Mutating a nanobody against an Actinomycetes amino-acid acetyltransferase

The starting design was a 113-residue nanobody, modelled against an amino-acid acetyltransferase from Actinomycetes. Nothing here was measured: the structures and the binding effects are all computational predictions.

Target sequence: MATGRILRALPSWFGLEEAVRDYVGDASVLPSYLAVSGSATIGVALVRRHFPESAELHLIAVHPDARGSGAGTLLLNAVEEDLRCAGVRLLQVKTIGASYEHEGYAQTRGFYRARGFLPVAEMRGLVWDGPTLLLVKVIAPDP

Starting nanobody: QVQLQESGGGLVQAGGSLRLSCAASGNIVVIVDMGWYRQAPGKEREFVAAIKTNGGTNYADSVKGRFTISRDNAKNTVYLQMNSLKPEDTAVYYCASTSGAYWGQGTQVTVSS

Modelled complex:
């Protein structure tokens, strides 16, 4: 319910209804994180574990009405803390590559870069017919 | 910043019931998989119950059928309903994220014979 509401508020990123329904289904089975302000869910993150050493930020989204609230940072922090405690070393994310001009995705790439995600490769035709940027963050082990 | 506060502990006779609460507070709270753990004097901390953000639950064999974990995400609260309490349930009960990243301060449960 909340995942679908948030994604449908972001049609520039999630314009295909079947993709939205797929994420909603994923939210029922994948490790999920919800950002809540008062009683309202304002953000979601979904994580997929691939190997003991590596995970993927499958989805992160914040409702537009909560933009600038810090919810995205809090979601990512919670994901990273869980993964660090579980011994995961690598967190990947796929986003739209810079060769496709879009101001919103430029901001998204900036969000990840500011939080220590490093570019690995840009590939075309991976998850859509345009460019995909693969970013990876190294998660520091417990001290 | 998320802070966890347990409540509902106390002294109860064997066979009795208690309901523990674990409230998360903060301007924005991130809802994660949560659990209850307990530690009796001189023993290691042990798993009691866990609840996922999607509502899925898991229990230690020693409490199955007697304890029920639940959550109310609108209140940012996780509950542990403890029925048919036994003296061996006496412990400090902690709520925590299942990753171990966030822990409460603990609440004492004492079950008298």
């Amino acid at each position: 319910m909340a995942t679908g509401r948030i994604l449908r508020a972001l049609p520039s990123w999630f314009g295909l209804e079947e993709a939205v329904r797929d994420y909603v289904g994923d939210a029922s089975v994948l490790p999920s994180y919800l950002a809540v302000s008062g009683s309202a869910t304002i953000g979601v993150a979904l994580v997929r574990r691939h190997f003991p050493e590596s995970a993927e930020l499958h989805l992160i989204a914040v409702h537009p009405d909560a933009r600038g609230s810090g919810a995205g940072t809090l979601l990512l922090n919670a994901v990273e803390e869980d993964l660090r405690c579980a011994g995961v070393r690598l967190l990947q994310v796929k986003t739209i590559g810079a060769s496709y001009e879009h101001e919103g995705y430029a901001q998204t790439r900036g969000f990840y870069r500011a939080r220590g995600f490093l570019p690995v490769a840009e590939m075309r035709g991976l998850v859509w017919d345009g460019p995909t940027l693969l970013l990876v963050k190294v998660i520091a082990p417990d001290p | 910043q998320v802070q966890l506060q347990e409540s509902g502990g106390g002294l109860v006779q064997a066979g009795g019931s208690l309901r523990l609460s674990c409230a998360a507070s903060g301007n924005i709270v991130v809802i994660v998989d949560m659990g209850w753990y307990r530690q009796a004097p001189g023993k290691e901390r042990e798993f009691v119950a866990a609840i996922k953000t999607n509502g899925g639950t898991n229990y230690a064999d020693s409490v199955k059928g007697r304890f029920t974990i639940s959550r109310d995400n609108a209140k940012n609260t996780v509950y542990l309903q403890m029925n048919s309490l036994k003296p061996e349930d006496t412990a400090v009960y902690y709520c925590a994220s299942t990753s171990g990243a966030y822990w409460g301060q603990g609440t004492q449960v004492t079950v008298s014979s």

Residues are numbered sequentially along each chain, with no antibody scheme. The binder's CDR1 lay along a target strand, its V29 and I31 making backbone hydrogen bonds to target V36 and L34. Binder I28, V30 and V32 packed against that strand, and the first two also reached a neighboring helix. In CDR2, T53 and N54 hydrogen-bonded to target S32 and S28, while CDR3 met the helix at target E81 and D82.

Every mutation below was in the binder, and each design was compared with the reference, meaning the best design up to that point.

Design 1. The predicted consequence of S99L was weakened binding. The CDR3 serine had both touched target D82 and hydrogen-bonded to it. Leucine kept the touch but had no hydroxyl to offer, which probably left the carboxylate with a poorer partner. The starting design remained the reference.

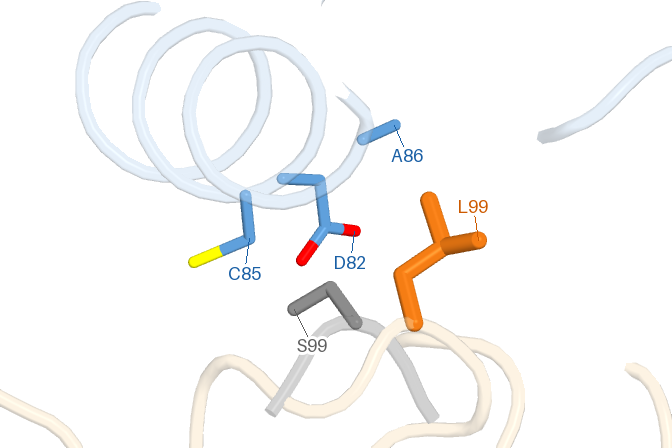
S99L beside target D82, C85 and A86, with the old side chain in gray, the new one in orange and target residues in blue. These views use one predicted model apiece and draw its polar contacts as dashes; a bond that most other predictions lack is treated as absent in the text.

Design 2. Our calculations indicated that T53V strongly favored complex formation. The CDR2 threonine had made hydrogen bonds to target S32, including its backbone. Valine, nearly the same shape with a methyl replacing the hydroxyl, gave those up and packed against target S32 and L34. Exposed hydrogen bonds compete with water, so covering the leucine may have been worth more. T53V was carried forward in the new reference.

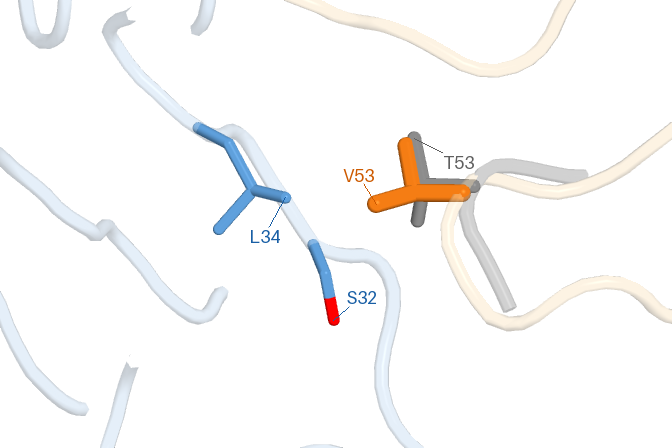
T53V with target S32 and L34.

Design 3. On a quick computational pass, V53L seemed to hurt binding badly. Valine had fitted against target S32 and L34, whereas the leucine variant gave no reliable pose from which to read contacts. Both residues are hydrophobic, so the site presumably needed valine's compact shape as well. V53 stayed.

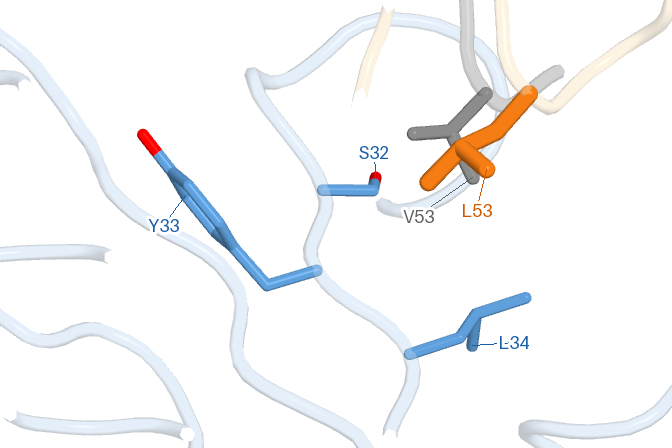
V53L near target S32, Y33 and L34.

Design 4. With V30D in the binder, the complex was expected to be much less stable. This CDR1 valine had nestled among target Y33, L74, L75 and A78, between strand and helix. The aspartate variant could not be placed with confidence. The likely problem was the cost of stripping water from a charge in such nonpolar surroundings.

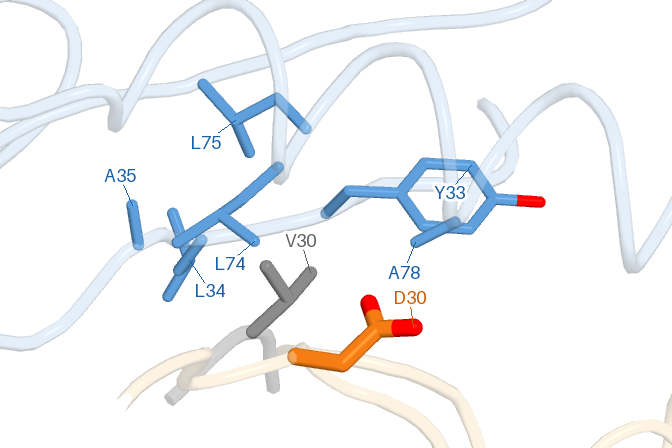
V30D laid onto the earlier design's pose, among target Y33, L34, A35, L74, L75 and A78.

Design 5. Against the reference, V29Y was predicted to be weaker. Tyrosine preserved this CDR1 position's backbone hydrogen bond to target V36 and added packing on the same residue, but binder I28 lost touch with target A71. The large ring may have nudged its neighbor out of place.

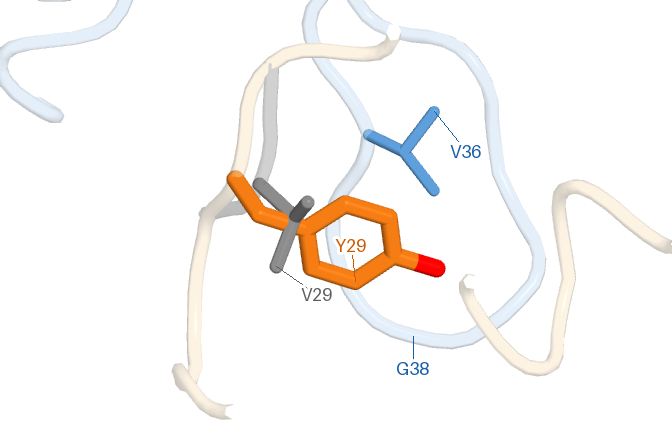
V29Y beside target V36 and G38.

Design 6. In the model, V30L weakened binding. Leucine kept target L74 and L75 and picked up A35, but let go of Y33 and A78. Binder framework residue A74 also lost contact with target S39. Leucine branches farther from the backbone than valine, which probably suited this hollow less well.

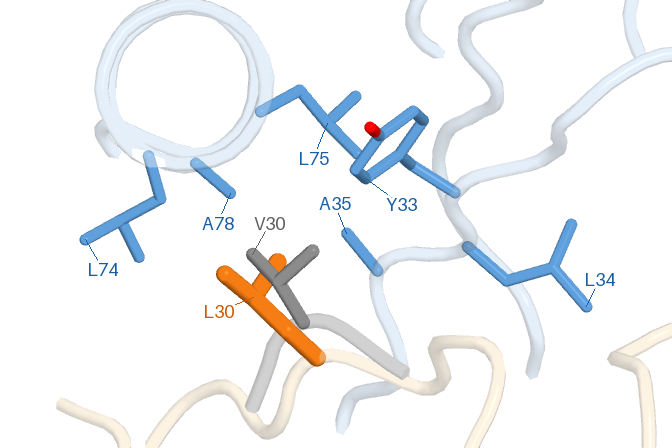
V30L among target Y33, L34, A35, L74, L75 and A78.

Design 7. Y102R favored complex formation, according to our calculations. The CDR3 tyrosine had only grazed target A78 and E81, while arginine formed a salt bridge with E81. A long, positive side chain was a natural match for this acidic stretch of helix. The reference now carried T53V+Y102R.

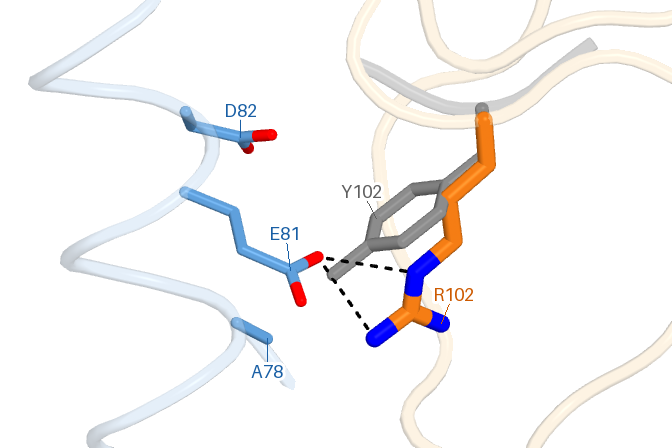
Y102R with target A78, E81 and D82.

Design 8. A quick look at the prediction for A101I suggested that it hurt binding considerably. Alanine in CDR3 had rested on target E81, and isoleucine touched both E81 and C85. The added contact did not explain the drop, though a bulky hydrophobic group may have been awkward beside the charged glutamate.

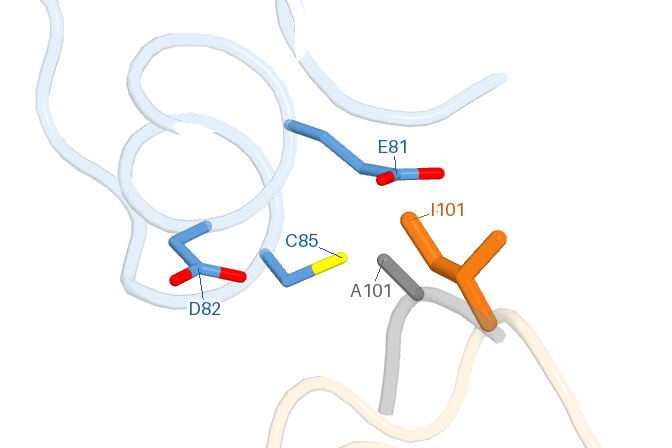
A101I against target E81, D82 and C85.

Design 9. Once the binder acquired S99Q, the modelled complex was far less stable. Glutamine still touched target D82 but did not reproduce serine's hydrogen bond, despite being able to donate one. Polarity alone was apparently not enough, perhaps because the longer side chain put its donor in the wrong place.

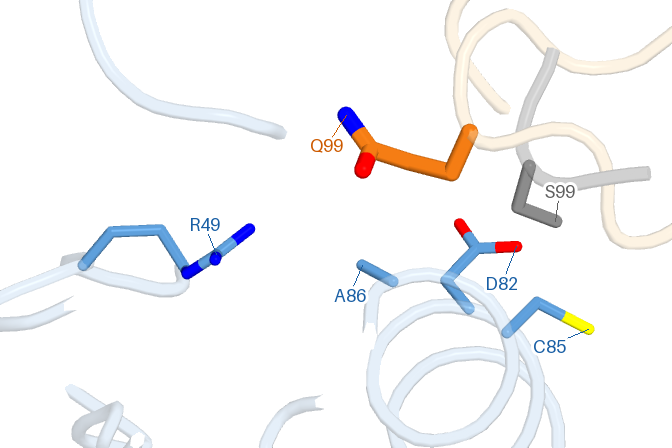
S99Q near target R49, D82, C85 and A86.

Design 10. V29P came out much weaker than the reference in the prediction. A backbone hydrogen bond to target V36 survived, and proline touched target L74. Elsewhere, binder D33 gained a hydrogen bond to the backbone of target S32, and binder K52 gained one to the backbone of target L30, plus packing on target S28. However, binder I28 lost target I42, S69 and A71. Proline's rigid ring probably reshaped CDR1, at a cost the new contacts did not repay.

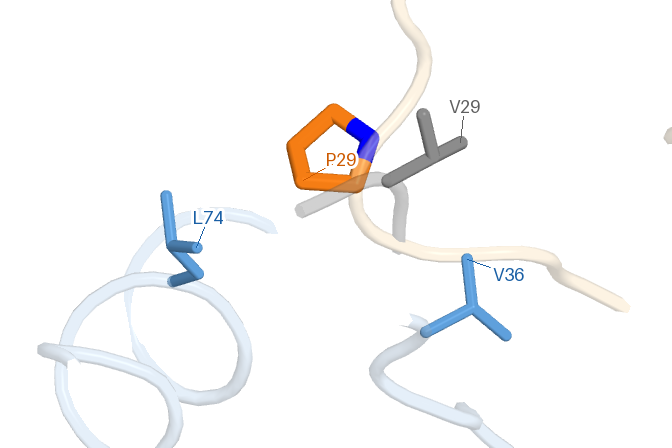
V29P with target V36 and L74.

Design 11. The computed result of S99I was greatly weakened binding. Like leucine and glutamine, isoleucine touched target D82 without hydrogen-bonding to it. Binder I28 also lost target A71, and binder A101 lost target E81, suggesting that the extra bulk disturbed the fit more widely.

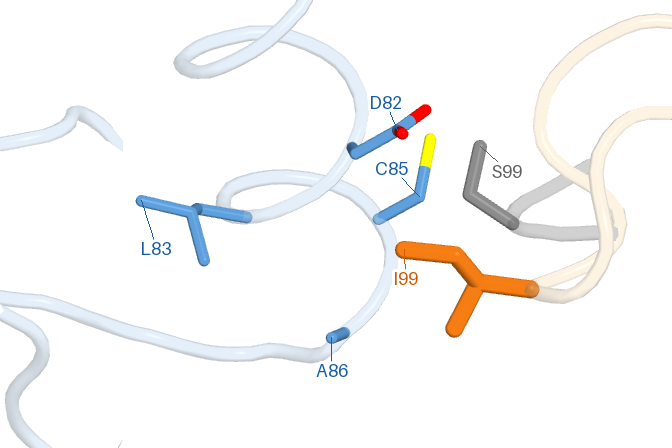
S99I near target D82, L83, C85 and A86.

Design 12. Our calculations indicated that V29Y, this time on the reference containing R102, disfavored complex formation. Tyrosine again kept the backbone bond and packed on target V36, and now also hydrogen-bonded to the backbone of target G38. Binder I28 again lost target A71, which fitted the idea that this ring unsettled its neighbor.

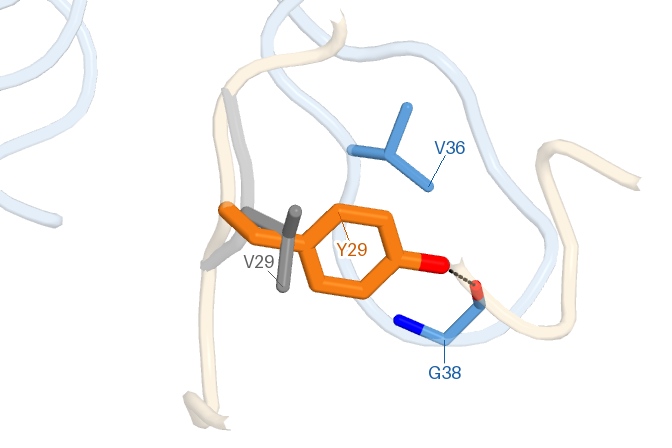
V29Y on the T53V+Y102R design, beside target V36 and G38.

Design 13. At a glance, V30I seemed about binding-neutral in the model. Isoleucine held valine's contacts with target Y33, L74, L75 and A78, and added A35. Unlike leucine, it shares valine's branching at the beta carbon, which may be why it was tolerated. With no clear gain, the reference kept V30.

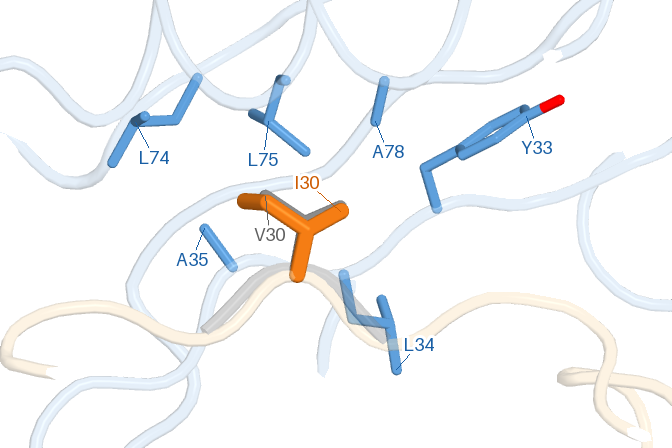
V30I among target Y33, L34, A35, L74, L75 and A78.

Design 14. Given I28P, the complex was expected to be less stable. The CDR1 isoleucine had reached target A35, I42, S69, A71 and L74, but proline touched only S37 and L74. Binder N27 gained hydrogen bonds to target S37 and the backbone of G38, which apparently could not make up for the lost hydrophobic packing.

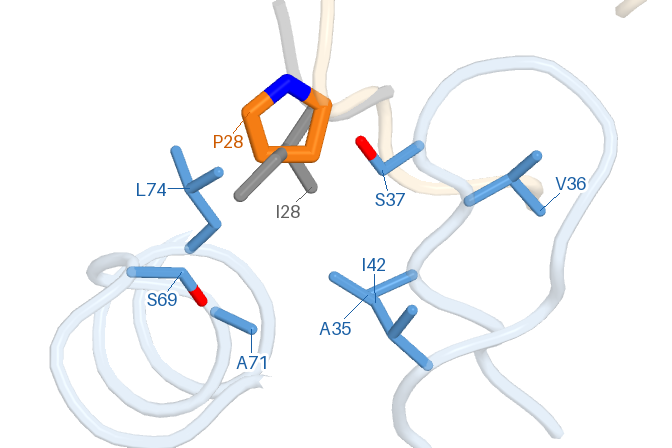
I28P with target A35, V36, S37, I42, S69, A71 and L74.

Design 15. Compared with the reference, G100N was computed to be weaker. The CDR3 glycine had only brushed target C85, and asparagine made no consistent contact with the target. So small a change at the interface explained little, though the loop may have depended on glycine's backbone freedom.

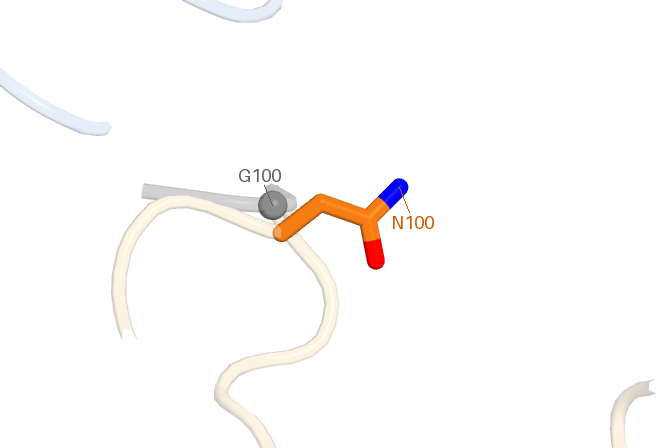
G100N, with no target residue close enough to be drawn.

Design 16. The predicted effect of V32G was a large loss of binding. The CDR1 valine had packed on target Y33, while glycine hardly reached target S32 or Y33. Binder V30 picked up target A35, but removing the side chain probably both uncovered the tyrosine and loosened CDR1.

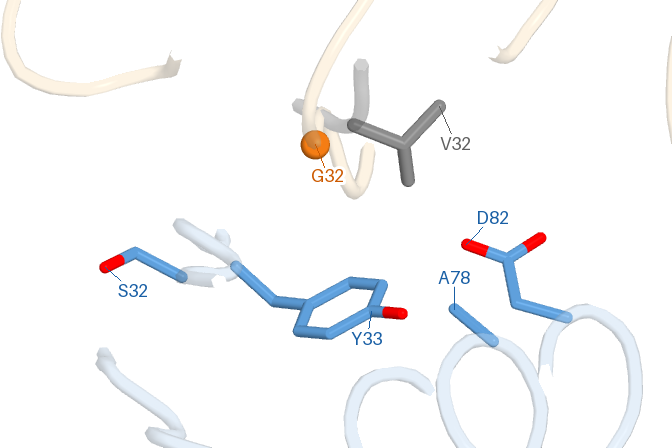
V32G near target S32, Y33, A78 and D82.

The best design overall was T53V+Y102R, from design 7. It was predicted to bind far better than the start, and its interface was modelled with confidence.

Final nanobody: QVQLQESGGGLVQAGGSLRLSCAASGNIVVIVDMGWYRQAPGKEREFVAAIKVNGGTNYADSVKGRFTISRDNAKNTVYLQMNSLKPEDTAVYYCASTSGARWGQGTQVTVSS

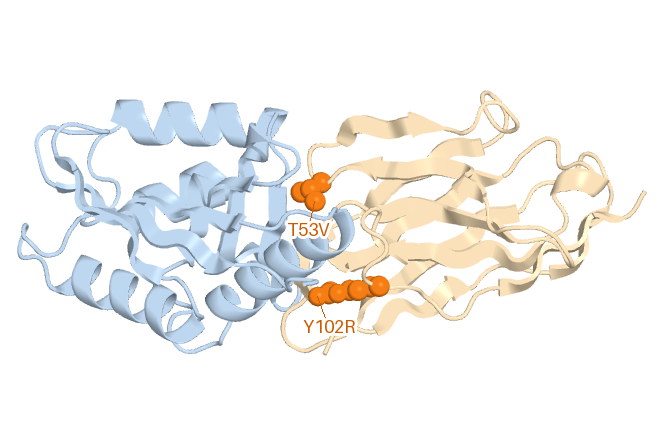
The final complex, with the target in pale blue, the binder in pale orange and the side chains that differ from the start as orange spheres.

For this target, the predictions favored a CDR1 that paired with the strand at target L34 and V36 and packed beta-branched hydrophobic side chains alongside it. That meant isoleucine at binder 28, valine or isoleucine at 30, and valine at 32, with valine preferred over tyrosine or proline at 29. In CDR2, they favored a compact valine at 53 against target S32 and L34. Along the acidic part of the helix, they favored serine at binder 99 for target D82, small residues at 100 and 101, and arginine at 102 for target E81.

The changes they argued against were a negative charge at binder 30, leucine at 30 or 53, proline at 28 or 29, glycine at 32, and extra bulk from 99 to 101. New contacts were a poor guide by themselves, especially when they came at the expense of the packing around binder I28.